A methionine projecting from a loop marks this site on the biotinyl-binding domain of Caenorhabditis elegans pyruvate carboxylase 1. The structures and binding effects described here were inferred by computation, not observed.

Target: RALPGVRGHIGAPMPGDVLELKIKEGDKVTKKQPLFVLSAMKMEMVIDSPIAGTVKAIHAPQGTKCSAGDLVVEVE

Starting 83-residue minibinder: SDALERELLERLSDEGMSEAERRAVLDEAGRRVKGGPAEFEELKESALALVEHMLADPDDRSDRKHRAFFRRLVRKMADLVNQ

In silico complex, binder last:
């Protein structure tokens, strides 16, 4: 669901579960700030924001099972 | 000693290779797995998805966390083949 080329659409880079959200809607974030932790293949990957901005929406809350490309966090 | 891991990293990182070609490389390696074929298939799908994600965006392509995670997936697959 993350649209190609939309920098504020932060999706799951591979299949996995959203283990932890490090932000909430309305938070101001900086470039490279950790947003969430994806659990995949019994390993964890921290996903960072590619841009500075404000968290507009959380589409995949903690515990959500994601496919690759599913939109997790929207920053604007 | 880690020749298979190195080979897989080189071939899967080739930007000129199509998704189908990367899948074929991993399918061939998977046919050599003696124990843990289901684990290999999960690793394969995760690695294919991650490399496509990385190739779609220059920032993700160069990102150290993405690259390190990809190497871990490839190493795990190589270990399953070599056991």

That methionine, target M41, formed a nonpolar surface with P13, M14, M43 and M45, which binder helices 3 and 5 covered. Target R7, K32 and D48 supplied salt bridges. Each mutant was built on and compared with the current lead, initially the starting design. Below, residues belong to the binder unless assigned to the target.

## Mutant 1

E42I, L50I and H66L replaced residues touching target M41, M14 and M45, respectively. The takeaway was a large deterioration in predicted binding. Those contacts persisted and L66 added target P13, but the salt bridges to target R7 vanished, and D59 replaced D63 at target K32. This polar rearrangement may have outweighed the added packing.

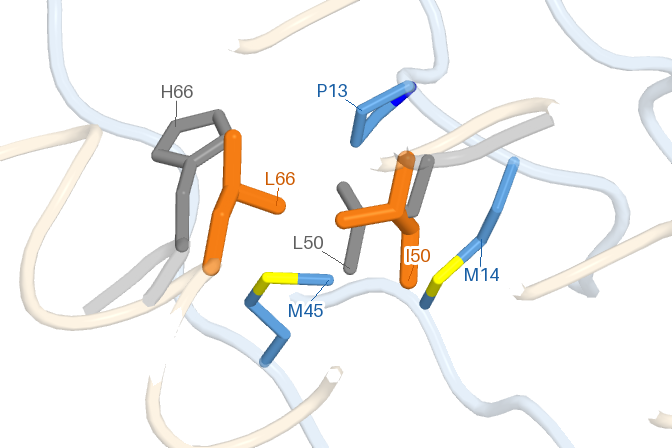
H66L and L50I beside target P13, M14 and M45, with old side chains gray, new ones orange and target residues blue. Dashes in these pictures mark polar contacts in a single prediction; the text counts only contacts that most of the models share.

## Mutant 2

E39Y changed a residue grazing target M41, while R72L and K76Y changed two resting on target M43. Introducing them sharply lowered predicted affinity. No reliable binding mode emerged, leaving the cause unresolved.

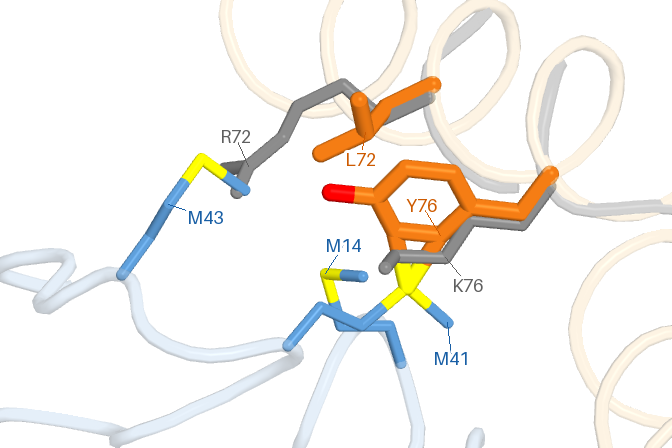
R72L and K76Y near target M14, M41 and M43, with the old binder overlaid on the new pose.

## Mutant 3

D57W and D63E altered the salt-bridge partners of target R7 and K32, and H66F a contact with target M45. With these swaps, modelled affinity held about steady. W57 lay against target A2, L3, P4 and H9, E63 kept its bridge, and F66 added target P13 and I47. New packing perhaps offset the lost charge pair.

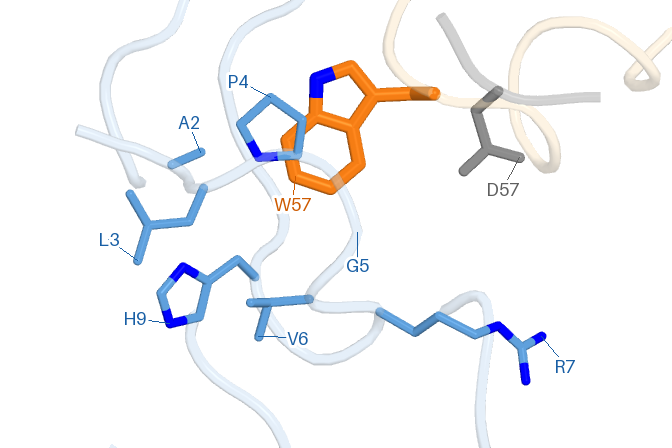
D57W beside target A2, L3, P4, R7 and H9.

## Mutant 4

E19R changed a residue without steady contact, H53A one on target P13, and D59E one paired with target R7. The computed verdict was unfavorable. E59 added bridges to target K31 and K32, but D63 lost its own. A53 still met the proline, though its methyl group probably covered less than histidine's ring.

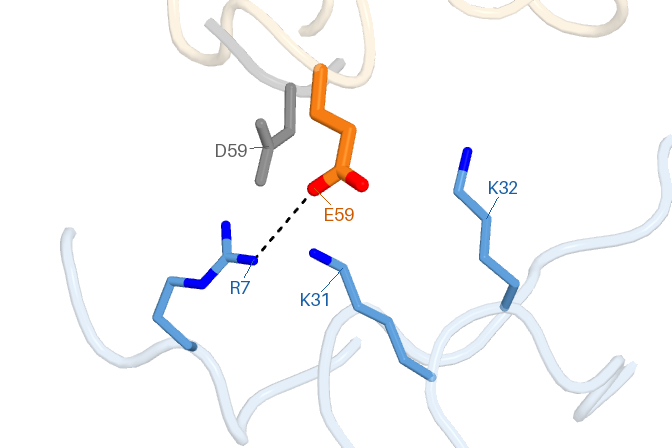
D59E with target R7, K31 and K32.

## Mutant 5

H53S and H66Y replaced the histidines against target P13 and M45, respectively. The upshot was weaker predicted binding. S53 retained its contact, and Y66 touched both target residues. Shrinking position 53 was again a plausible cost, although it was never tested alone.

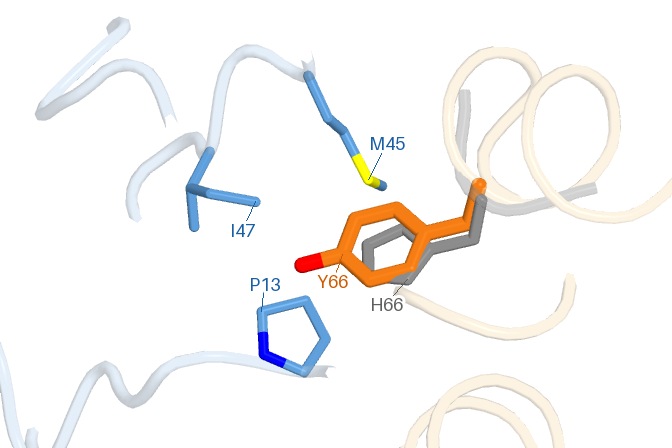
H66Y with target P13, M45 and I47.

## Mutant 6

H66L altered a contact with target M45, and F69M replaced a ring spanning target M14, M43 and M45. Introducing the pair lowered expected affinity. L66 traded target M45 for P13, M69 missed target M14, and the D57 and D63 salt bridges disappeared. Thinner coverage of the methionines may have contributed.

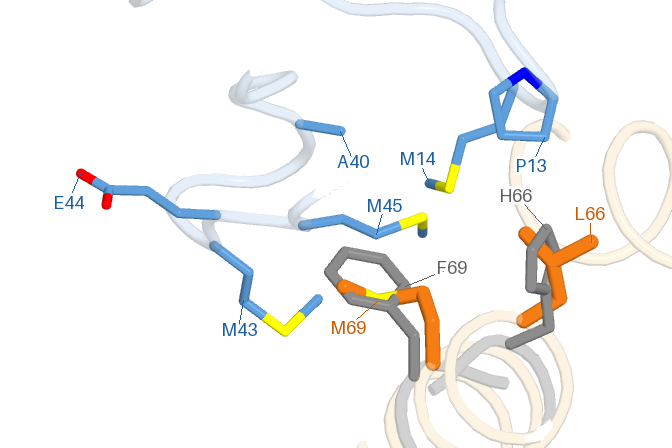
F69M and H66L among target P13, M14, M43 and M45.

## Mutant 7

A49M, L50I and F69V changed residues surrounding target M14, with F69 also meeting target M43 and M45. So modified, the binder fell steeply in predicted affinity. It could not be placed with confidence. The β-branched isoleucine and valine, less suited to helices than leucine, possibly disturbed this surface.

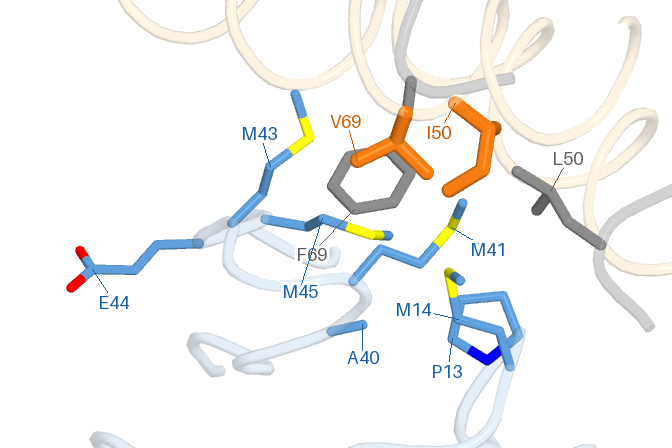
F69V and L50I near target M14, M43 and M45.

## Mutant 8

E42F changed a neighbor of target M41, F69T the ring across target M14, M43 and M45, and K76I a neighbor of target M43. The modelled verdict was strongly unfavorable. F42 added target P15 and T69 kept its partners, but I76 disengaged, A49 and L50 left target M14, and D63 lost its bridge. Small, polar threonine was probably a poor cover for methionines.

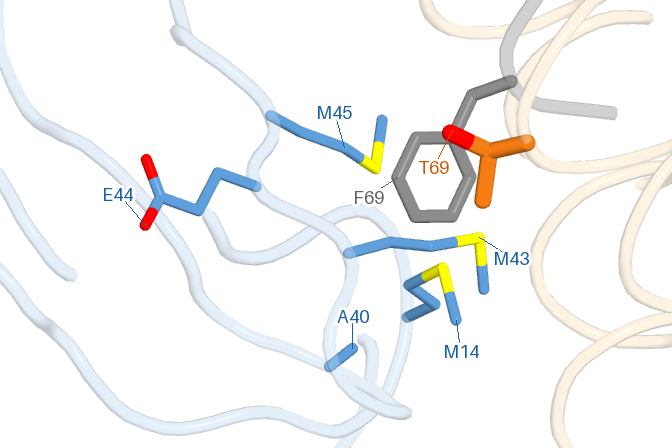
F69T facing target M14, M43 and M45.

## Mutant 9

H66Y replaced the histidine on target M45, and F69M the phenylalanine on target M14, M43 and M45. The result was improved predicted binding, and this mutant became the current lead. Y66 spanned target P13 and M45, while M69 kept all of phenylalanine's partners. Each swap had appeared in a losing mutant, so context seemed to matter: flexible methionine may fit better beside a broad ring than beside leucine.

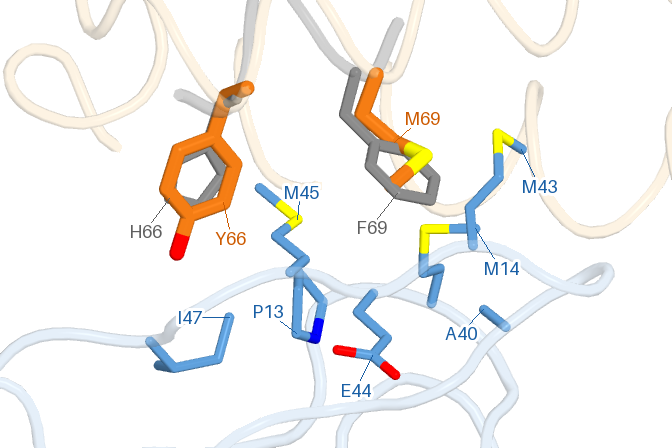
F69M and H66Y among target P13, M14, M43 and M45.

## Mutant 10

S46T changed a serine that only brushed target M14, P15 and M41, while A38E and S62A changed residues lacking steady contacts. Introducing them raised predicted affinity, and all three were carried forward. T46 now nestled against those target residues, and A49 regained target M14. Threonine's extra methyl plausibly filled a gap, though the other swaps, still out of contact, may have helped indirectly.

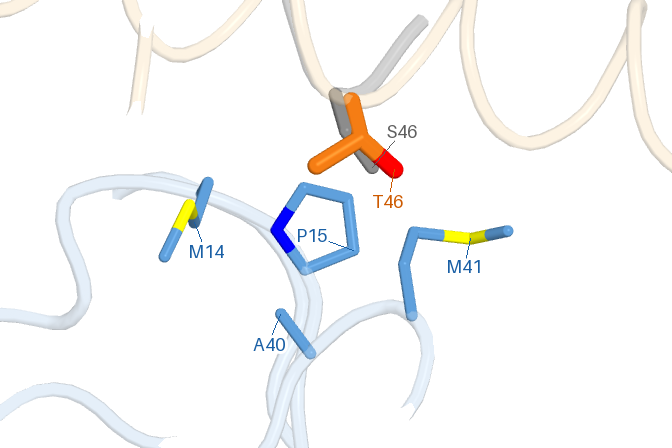
S46T beside target M14, P15, A40 and M41.

## Mutant 11

T46I enlarged the residue against target M14, P15 and M41, and L73W the one against target M41 and M43. With these swaps, computed affinity fell sharply. W73 added target M14 and A40, but I46 lost target P15, and A49 and L50 left target M14. The extra bulk may have pushed helix 3 away.

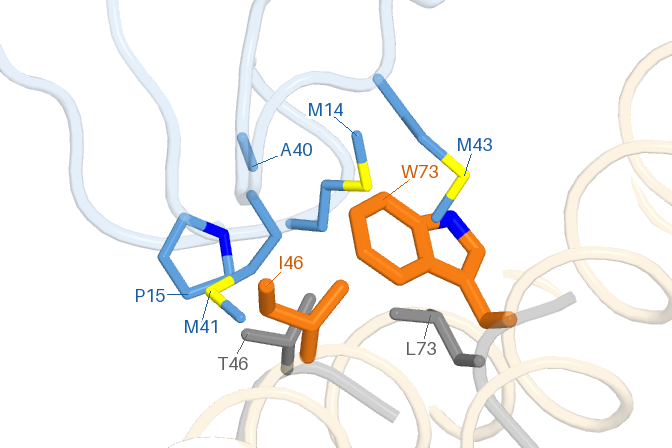
T46I and L73W around target M14, P15, A40, M41 and M43.

## Mutant 12

L43F altered a contact with target M41, and K65L replaced a lysine that lay along target M45 and V46 and paired with target D48. The predicted verdict was highly unfavorable. No dependable complex was obtained. Leucine cannot form that salt bridge, though crowding by F43 was also possible.

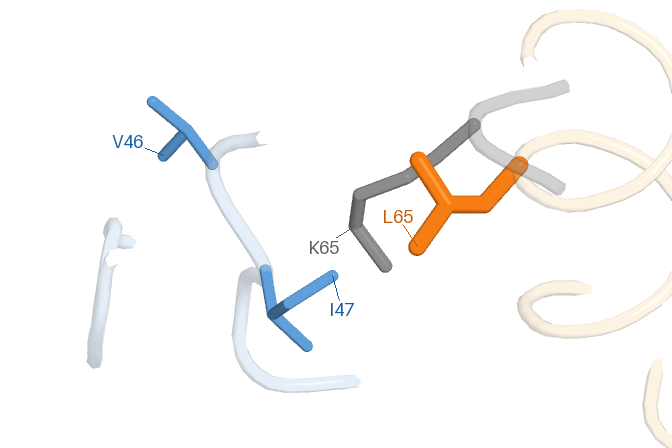
K65L near target V46 and I47, with the old binder overlaid on the new pose.

## Mutant 13

E19A, G35H and A68R replaced residues with no lasting target contact. The takeaway was essentially unchanged predicted binding, and the current lead was retained. The new side chains also made no steady contact, which likely explained the tolerance.

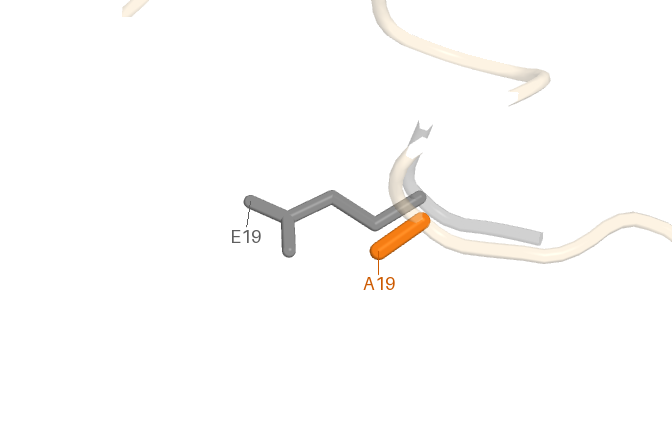
E19A, with no target residue close enough to draw.

## Mutant 14

E42F, H53M and R72V changed residues touching target M41, P13 and M43, respectively. Introducing them greatly lowered modelled affinity. The binder's placement became uncertain, so contacts could not identify the cause.

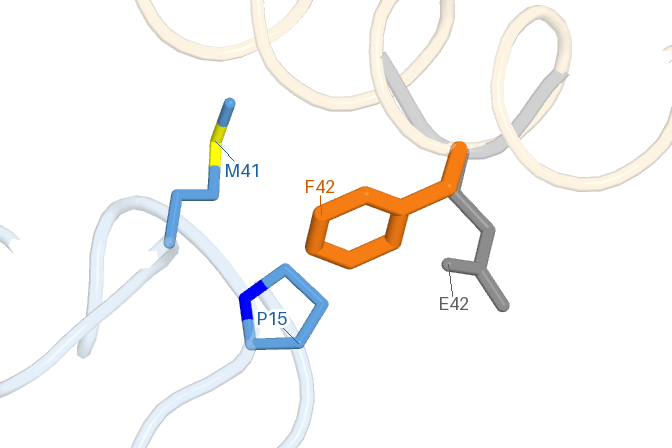
E42F near target P15 and M41, with the old binder overlaid on the new pose.

## Mutant 15

D2S and D57N neutralized loop aspartates, neither of which steadily touched the target in the current lead. With these swaps, predicted affinity rose slightly, and both were kept. Neither new residue engaged the target, so contacts did not explain the small gain.

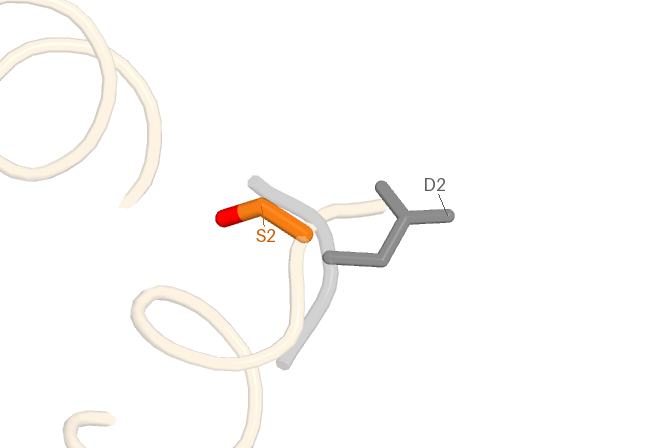
D2S, with no target residue close enough to draw.

## Mutant 16

D63Q and K65W removed the charges paired with target K32 and D48, respectively; K65 also lay on target M45 and V46. The computed verdict was strongly unfavorable. No well-defined pose remained. Each old residue had also sat near a like charge, but the salt bridges apparently mattered more than that repulsion.

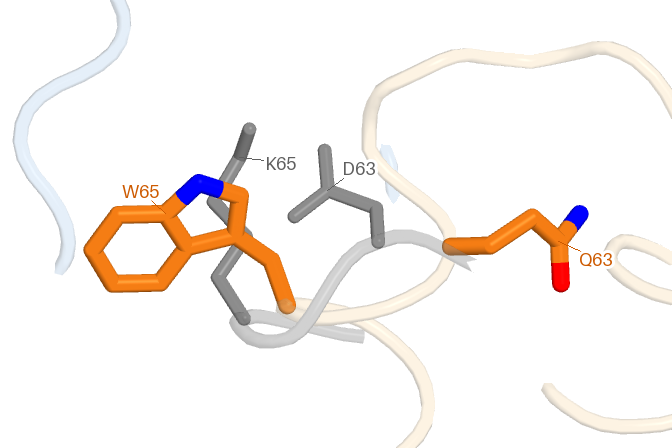
K65W and D63Q, with the old binder overlaid on the new pose and no target residue near enough to draw.

## Mutant 17

E39L changed a residue skimming target M41, and D63Q the partner of target K32. The upshot was much poorer predicted binding. L39 stayed marginal, Q63 lost steady contact, and K65 left target M45. The missing salt bridge was a likely cause, though E39L could not be excluded.

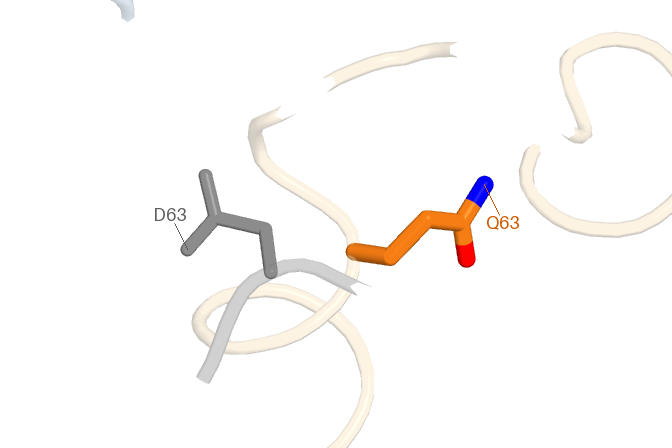
D63Q, with the old binder overlaid on the new pose and no target residue near enough to draw.

## Mutant 18

L43S shortened a residue on target M41, and M69I replaced one spanning target M14, M43 and M45. Introducing both lowered expected affinity. S43 scarcely reached its partner, I69 lost target M45, and A49 and K76 lost their methionine contacts. Both new side chains probably lacked the necessary reach.

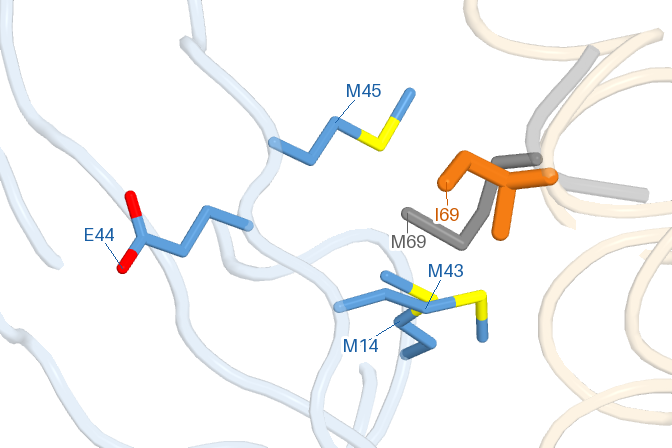
M69I facing target M14, M43, E44 and M45.

## Mutant 19

T46Y replaced the threonine against target M14, P15 and M41, and K65Y the lysine engaging target M45, V46 and D48. So modified, the binder dropped steeply in predicted affinity. The pose shifted: Y65 hydrogen-bonded to target D48, while Y46 touched only target M41, which E42 and L43 no longer reached. As with isoleucine, position 46 seemed to lack room for the larger group.

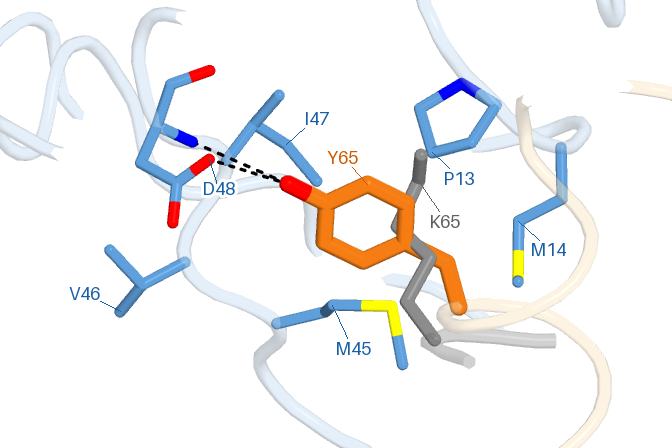
K65Y near target P13, M45, I47 and D48, with the old binder overlaid on the new pose.

## Final design

Mutant 15 was the best overall, carrying D2S, A38E, S46T, D57N, S62A, H66Y and F69M. Its predicted binding was far better than that of the starting design, and its interface was modelled with confidence.

Final sequence: SSALERELLERLSDEGMSEAERRAVLDEAGRRVKGGPEEFEELKETALALVEHMLANPDDRADRKYRAMFRRLVRKMADLVNQ

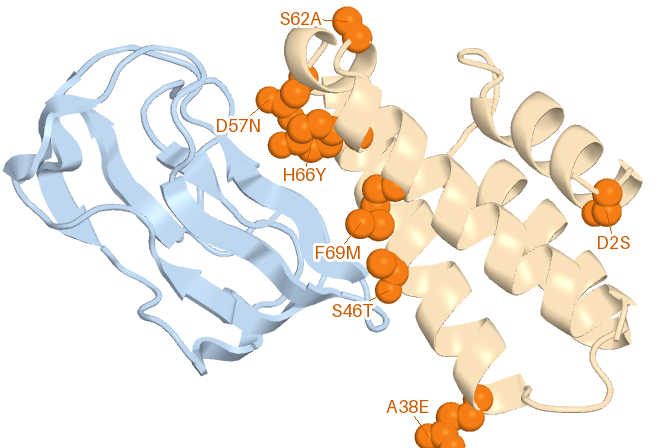
The final complex, with the target pale blue, the binder pale orange and side chains differing from the start as orange spheres.

## What the target favored

The predictions favored closely fitted coverage of the target's methionines and prolines. Y66 and M69 together covered target P13, M14, M43 and M45, and compact T46 fitted against target M14, P15 and M41. L43, A49, L50 and L73 completed the nonpolar face, flanked by E42, H53, R72 and K76. At the edge, the predictions favored an acid at 63 for target K32 and lysine at 65 for target D48, whereas bridges to target R7 appeared dispensable.

Changes to avoid, by the same predictions, included bulky residues at 46 or 73, small ones at 53, β-branched ones at 50 or 69, and loss of charge at 42, 63, 65, 72 or 76. Because swaps were always tested in groups, these single-position preferences remain inferences.